# A nanobody against a Nocardia integrase domain

The surface this nanobody covers is a stretch of helix and loop, with a pair of phenylalanines on one side and an arginine, a proline and an aspartate nearby. It belongs to a phage integrase SAM-like domain-containing protein from Nocardia, and the sequence may represent just one domain.

Target: MAGLIDRVGIDEALKVVETEQEAEFGTVLLVEWLTKYVNSLTGVQDDGRRKYLAYIRNDIIPFFGERAPLDAVTQDTDAAWIVYLQQDKGNAPKTISDKHAILSAMLRAAVEQRPVPLLPYNPCAGMRLPRHDWA

Starting nanobody: QVQLVESGGGLVQAGGSLRLSCAASRSISNFIRIGWYRQAPGKQRELVADIYNSGTTFYADSVKGRFTIARDNAKNTAYLQMNSLKPEDTAVYYCNAKDPGDGGEELWGQGTQVTVSS

This is the structural model for those sequences.
Amino acid sequence: MAGLIDRVGIDEALKVVETEQEAEFGTVLLVEWLTKYVNSLTGVQDDGRRKYLAYIRNDIIPFFGERAPLDAVTQDTDAAWIVYLQQDKGNAPKTISDKHAILSAMLRAAVEQRPVPLLPYNPCAGMRLPRHDWA
Amino acid sequence: QVQLVESGGGLVQAGGSLRLSCAASRSISNFIRIGWYRQAPGKQRELVADIYNSGTTFYADSVKGRFTIARDNAKNTAYLQMNSLKPEDTAVYYCNAKDPGDGGEELWGQGTQVTVSS
Repeated sequence: MAGLIDRVGIDEALKVVETEQEAEFGTVLLVEWLTKYVNSLTGVQDDGRRKYLAYIRNDIIPFFGERAPLDAVTQDTDAAWIVYLQQDKGNAPKTISDKHAILSAMLRAAVEQRPVPLLPYNPCAGMRLPRHDWA
Repeated sequence: QVQLVESGGGLVQAGGSLRLSCAASRSISNFIRIGWYRQAPGKQRELVADIYNSGTTFYADSVKGRFTIARDNAKNTAYLQMNSLKPEDTAVYYCNAKDPGDGGEELWGQGTQVTVSS
């Protein structure tokens, strides 16, 4: 690390530090973060909280795994999860959109954690979701 | 259909090394996780090491510092380097993976025997 600063500018050294933090972001388990996030929500009624916990238990963790780190969620695995919801779970586009919105919000909160973010960016941001069209 | 084939097991003296390989029948670049479990006679199967698609690794406490897991996406292979082997490492080692392309089902290899003599 010190030798890197000597060979490159401070801006490049900061990029290397961010990359090393990104490589270490996977130490927090996905199930632990998602559950903590849902249980900490203050503007959600009890049945809404139960619904989000059910999404974690029945839709998110079965796909990603109970030991999955936060950074197992990537643009590629998020896209694969959407296919899983559509093809294996038989979810309609609106249901997929609702479940994806919650996962995206939970991961955005991980990015916003301080003093150290739990993720460097939200892999769900800008994801294209299935649409239904009228025939 | 994706298959996992382990190799590299065998008999080794305590303090020795072995390198296990797990070859997949298709690209592993999209696998969420690939890793190794082991089961000794009369014991429950236990996780040894995992590597996730991000490069994040997990090691059981009993092997930390002695074993190293890696994945080589170009060769569709995951490796478990086992150093400083002990008799208590004797077990059948199973490759295991999470492939999102198969609806997220877990995939298991057939297992490879590792025997560490004292």

Numbering runs sequentially along each chain, without an antibody scheme. All structures and outcomes here are computed, with no binding measurements behind them. Each trial makes one mutation in the best design so far and is compared with that design.

## Trial 1: Y52->W

Is the Y52->W variant predicted to hold onto the target as well as before?

Result: Yes, and even better. In CDR2, tyrosine lies against target R67, A68 and P69 and hydrogen bonds to the A68 backbone. Tryptophan gives up that bond but covers the same residues, while binder N53 settles against target A72 and binder K98 against target F64. The broader ring probably suits this loop. W52 is carried forward.

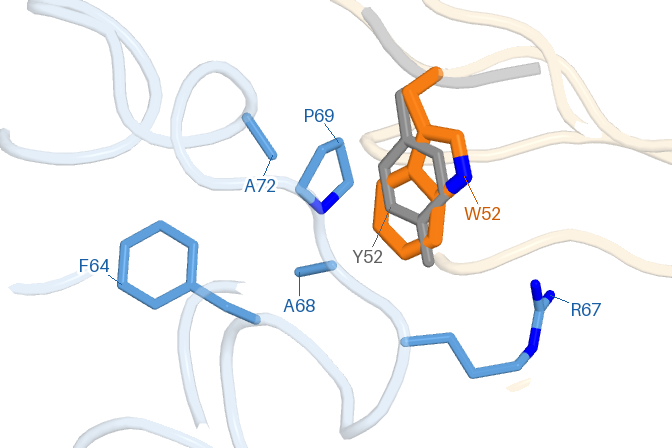
Y52->W near target R67, A68 and P69, with the old side chain gray, the new one orange and target residues blue. Each close-up shows one of several predicted models, with close polar atoms joined by dashes; only those that persist from model to model count as bonds in the text.

## Trial 2: K98->E

How does K98->E affect the computed thermodynamic favourability of binding?

Result: It falls sharply. This CDR3 lysine hydrogen bonds to the backbone of target P62 and rests against F63 and F64. Glutamate only grazes P62 and F63. Backbone carbonyls welcome a positive hydrogen-bond donor, so a shorter, negative side chain is probably a poor match. K98 stays.

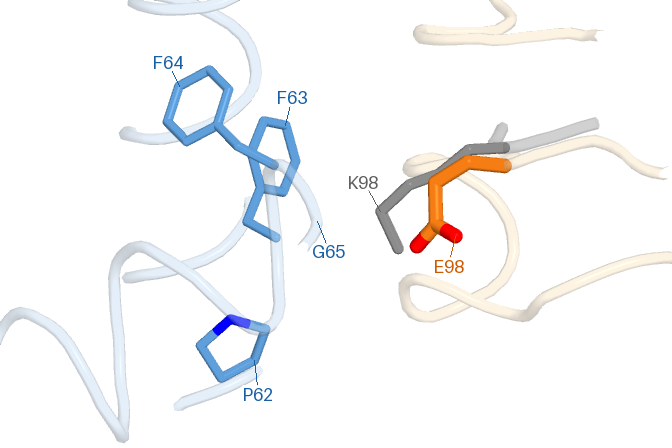
K98->E beside target P62, F63 and F64.

## Trial 3: K98->R

Is K98->R expected to let the binder engage the target more strongly?

Result: No, about as strongly. Arginine keeps the bond to the target's P62 backbone and the contact with F64, exchanging F63 for G65. Binder I32 also meets target F64. A long, positive donor seems to be what matters, but with no clear gain, K98 remains.

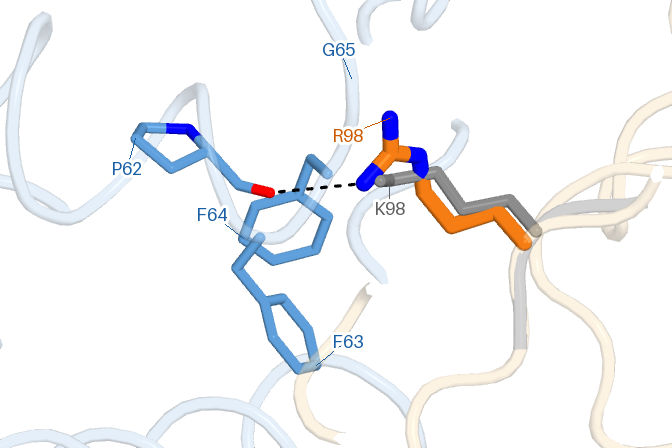
K98->R beside target P62, F63, F64 and G65.

## Trial 4: P100->H

Does the P100->H variant keep its modelled hold on the target?

Result: Yes, about as well as before. The CDR3 proline leans on target F63, whereas histidine meets T77 and A80 in a shifted pose. One set of contacts may compensate for the other. P100 is kept.

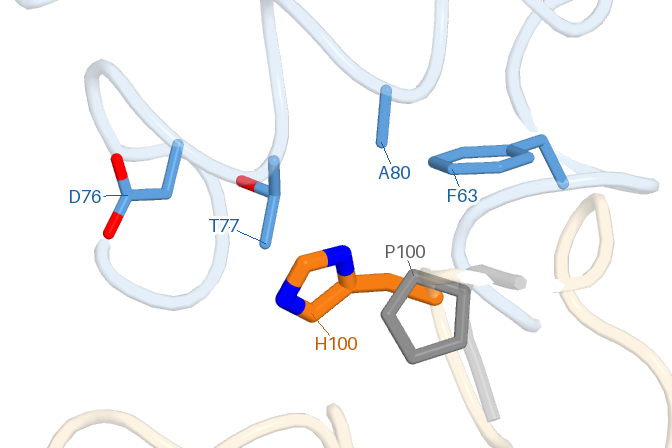
P100->H near target F63, T77 and A80, with the old binder laid onto the new pose.

## Trial 5: F58->M

What does F58->M do to the predicted favourability of binding?

Result: It is essentially unaffected. The CDR2 phenylalanine only brushes target R67 and P69. Flexible methionine fits against P69, and binder Y37 gains a hydrogen bond to target R67, yet these contacts bring no clear benefit. F58 stays.

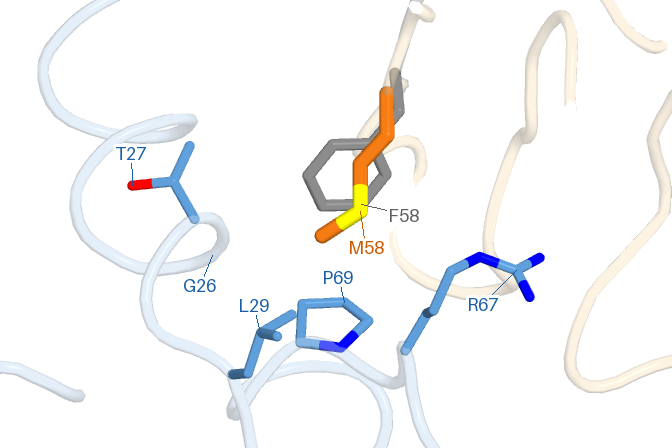
F58->M near target R67 and P69.

## Trial 6: S54->T

Will S54->T let the binder engage the target more strongly in the prediction?

Result: No, less strongly. At this CDR2 position, serine and threonine both touch target D71 and hydrogen bond to it. Threonine adds a methyl group, but the unchanged contacts do not explain the decline. The mutation is dropped.

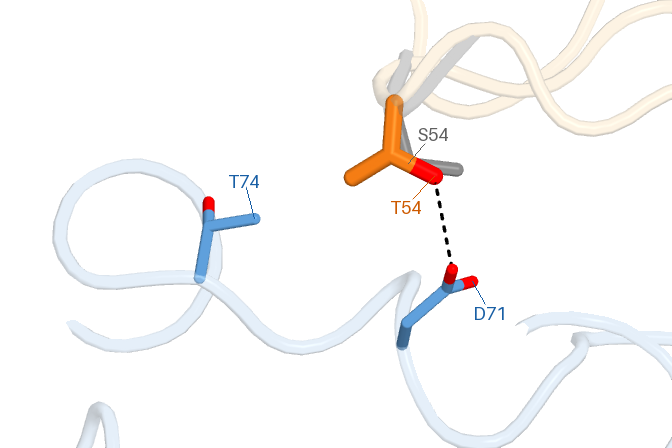
S54->T beside target D71 and T74.

## Trial 7: S54->N

Is the S54->N variant expected to hold on as well as before?

Result: No, it holds on less well. Asparagine preserves the hydrogen bond to target D71 and adds contact with P69. However, binder L47, T56 and K98 lose their contacts with target R67, P69 and F64, respectively. These wider losses may outweigh the local gain, and the mutation is set aside.

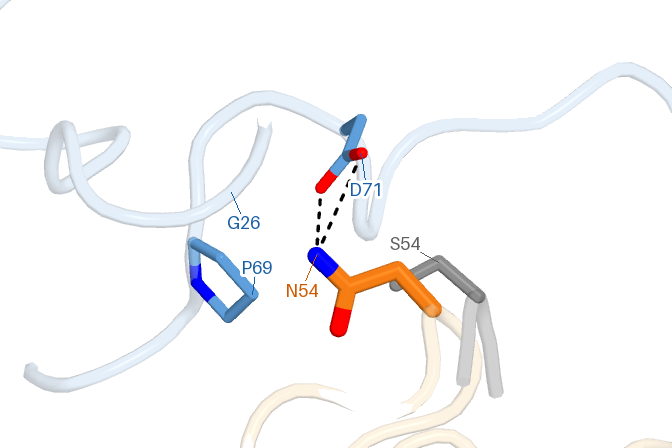
S54->N beside target P69 and D71.

## Trial 8: D50->E

How does the modelled favourability of binding respond to D50->E?

Result: It hardly changes. The CDR2 aspartate forms a salt bridge with target R67, and so does the longer glutamate. The pairing appears to tolerate either length of acidic side chain. D50 is retained.

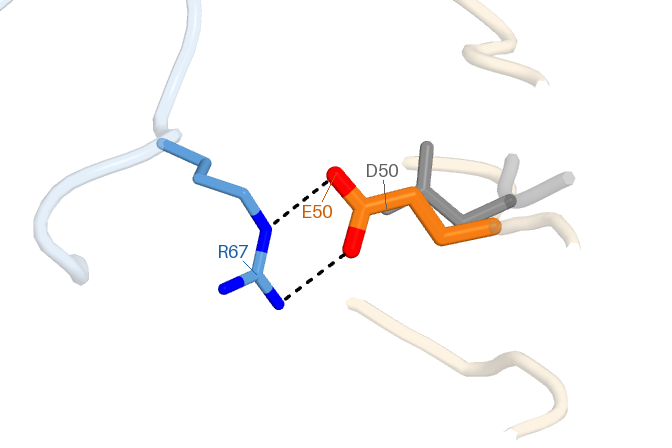
D50->E beside target R67.

## Trial 9: R33->V

Is R33->V predicted to make the binder engage more strongly?

Result: No, about as strongly. This CDR1 arginine sits near target R67, placing like charges together. Valine removes that pairing but makes no consistent target contact, suggesting that any repulsion costs little. R33 stays.

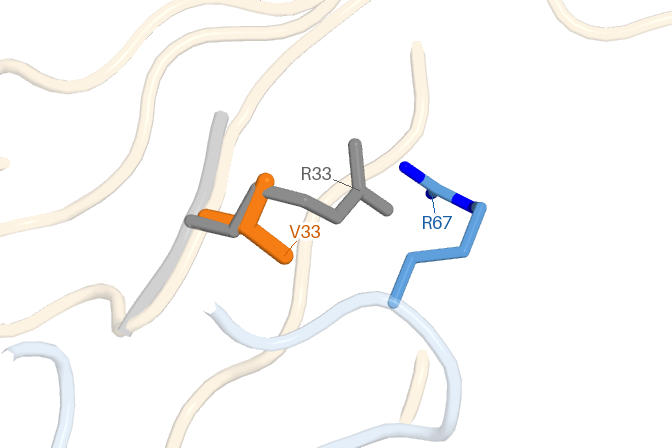
R33->V near target R67.

## Trial 10: I32->V

Does the I32->V variant hold on as well as before in the prediction?

Result: No, it holds on far less well. The CDR1 isoleucine rests against target F63, while valine, one carbon smaller, meets T77 instead. Binder K98 also loses its hydrogen bond to the target's P62 backbone. Isoleucine's extra bulk may help seat both binder loops against the target. I32 is kept.

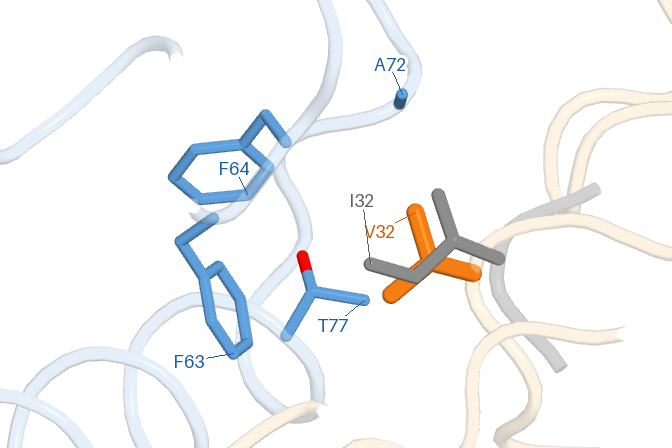
I32->V near target F63, F64 and T77.

## Trial 11: G104->V

How is the computed favourability of binding affected by G104->V?

Result: It goes up. This CDR3 glycine has no side chain and only skims target F63. Valine nestles against target P62 and Y84, plausibly burying more nonpolar surface. Binder P100 gains contact with target A80, and binder I32 moves from target F63 to F64. V104 joins W52 in the best design so far.

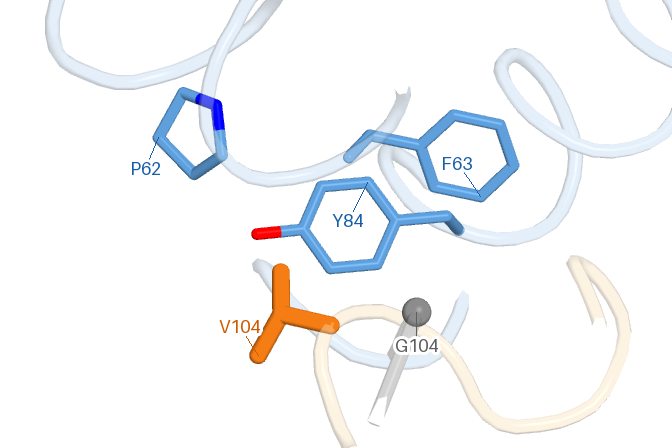
G104->V near target P62, F63 and Y84.

## Trial 12: R33->Y

Should R33->Y give stronger predicted engagement with the target?

Result: No, weaker. In this comparison, neither arginine nor tyrosine makes a lasting target contact, but neighbouring binder I32 loses touch with target T77. Since valine was tolerated earlier, the bulky ring may be disturbing CDR1 indirectly. R33 remains.

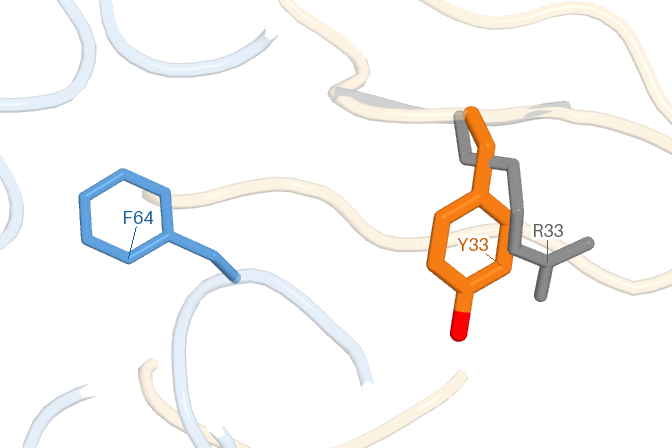
R33->Y with target F64.

## Trial 13: T56->V

Is the T56->V variant modelled to hold on as well as before?

Result: Yes, about as well. Threonine and valine have similar shapes, and both lie against target P69 from this CDR2 position. Shape seems to matter more here than the hydroxyl group. T56 stays.

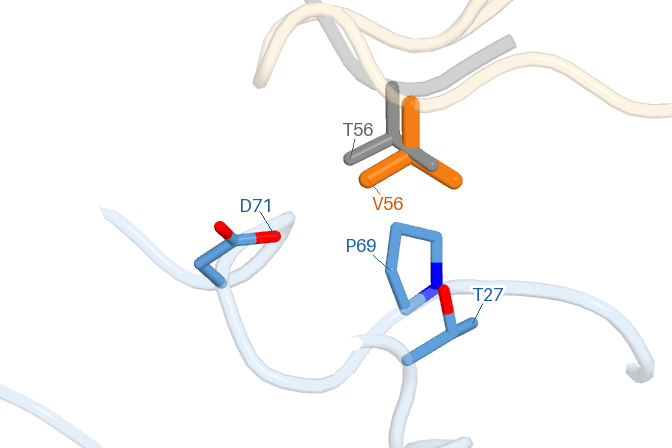
T56->V near target P69 and D71.

## Trial 14: S54->R

What happens to the predicted favourability of binding with S54->R?

Result: It rises. Serine's hydrogen bond to target D71 disappears, and arginine lies along both D71 and T74. Its longer reach may help, as may a positive charge near the aspartate, although no salt bridge is seen. Threonine and asparagine both kept the hydrogen bond and fared worse, so that bond alone does not decide the outcome. R54 is carried forward with W52 and V104.

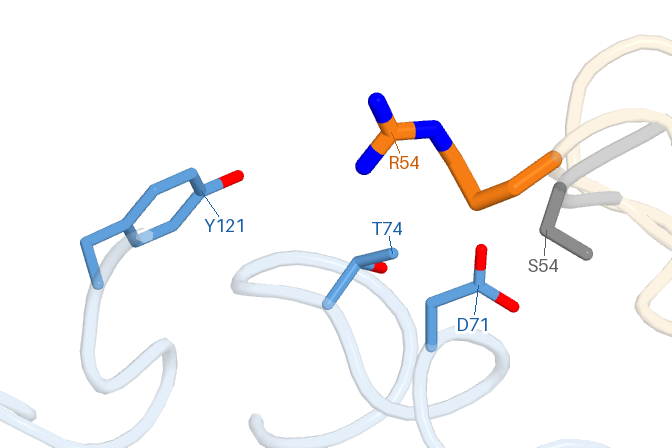
S54->R near target D71 and T74, with the old binder laid onto the new pose.

## Trial 15: G103->K

Is G103->K expected to let the binder engage more strongly?

Result: No, far less strongly. This CDR3 glycine lightly touches target F63, Y84 and D88, while lysine only brushes D88, despite their opposite charges. Binder I32 regains target F63, but binder K98, P100 and V104 lose target F64, A80 and P62, respectively. The loop may need glycine's small size or backbone freedom to sit properly. G103 is kept.

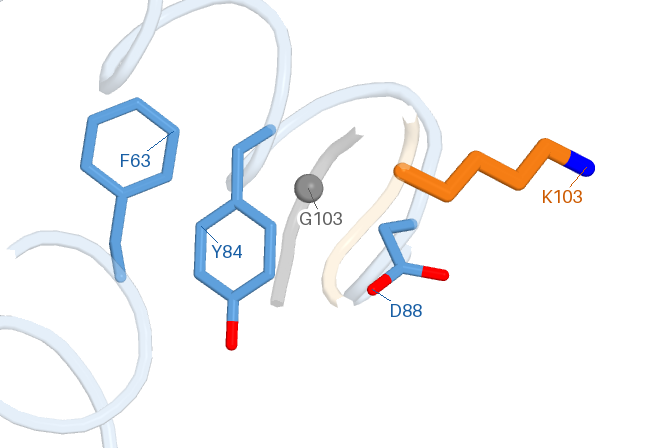
G103->K near target F63, Y84 and D88.

## Trial 16: K98->Y

Is the K98->Y variant predicted to keep its hold on the target?

Result: No, it holds on far less well. Lysine hydrogen bonds to the backbones of target P62 and F63 and lies against F63 and F64. The tyrosine variant yields no reliable binding arrangement, so its contacts are unknown. A rigid, neutral ring probably cannot replace the flexible, positive side chain that lysine and arginine offer. K98 stays.

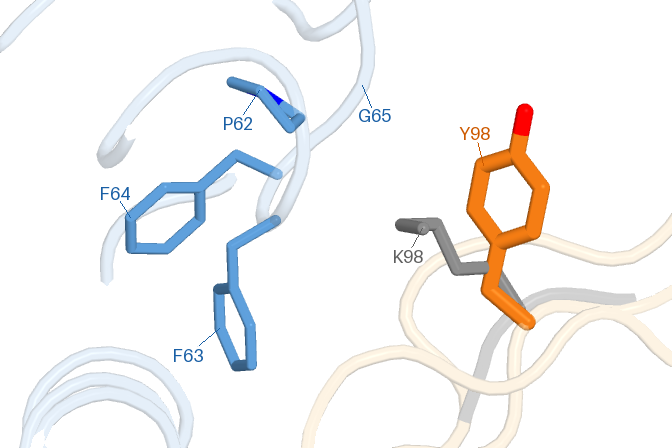
K98->Y near target P62, F63 and F64, with the variant laid onto the earlier design's pose.

## The final design

The best design overall combines Y52->W, S54->R and G104->V. It is predicted to bind far better than the starting nanobody, and its interface is modelled with confidence.

Final nanobody: QVQLVESGGGLVQAGGSLRLSCAASRSISNFIRIGWYRQAPGKQRELVADIWNRGTTFYADSVKGRFTIARDNAKNTAYLQMNSLKPEDTAVYYCNAKDPGDGVEELWGQGTQVTVSS

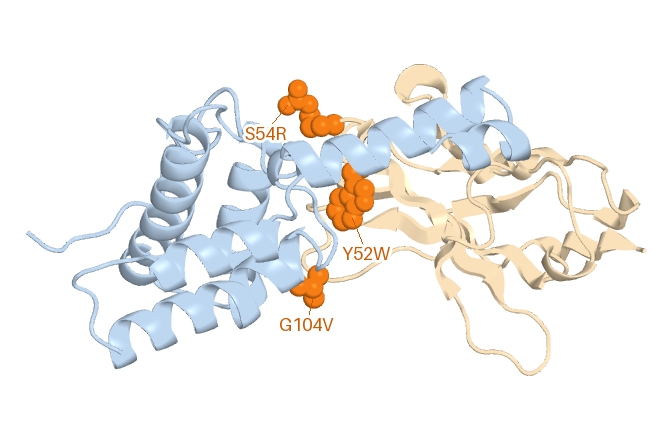
The whole final complex, with the target pale blue, the binder pale orange and the side chains that differ from the start as orange spheres.

## What this target wants from a binder

Around target P62, F63 and F64, the predictions favor a long, positive side chain at binder position 98, either lysine or arginine, to hydrogen bond with the backbone. Nonpolar binder residues fill out this region: I32 against target F64 and T77, P100 against F63 and A80, and V104 against P62 and Y84.

Along the neighbouring stretch, they favor a broad ring at binder position 52, with tryptophan covering target R67, A68 and P69, and an arginine at binder position 54 reaching D71 and T74. Either acidic residue at binder position 50 pairs with target R67, and threonine or valine at binder position 56 suits P69. Binder L47 and N53 also touch target R67 and A72, respectively, but are not varied here.

The predictions most strongly disfavor glutamate or tyrosine at binder position 98, shortening I32 to valine, and replacing G103 with lysine. Threonine or asparagine at 54 and tyrosine at 33 are also best avoided. Several of these mutations cost contacts elsewhere in the binder, so judge each side chain by its effect on the whole interface.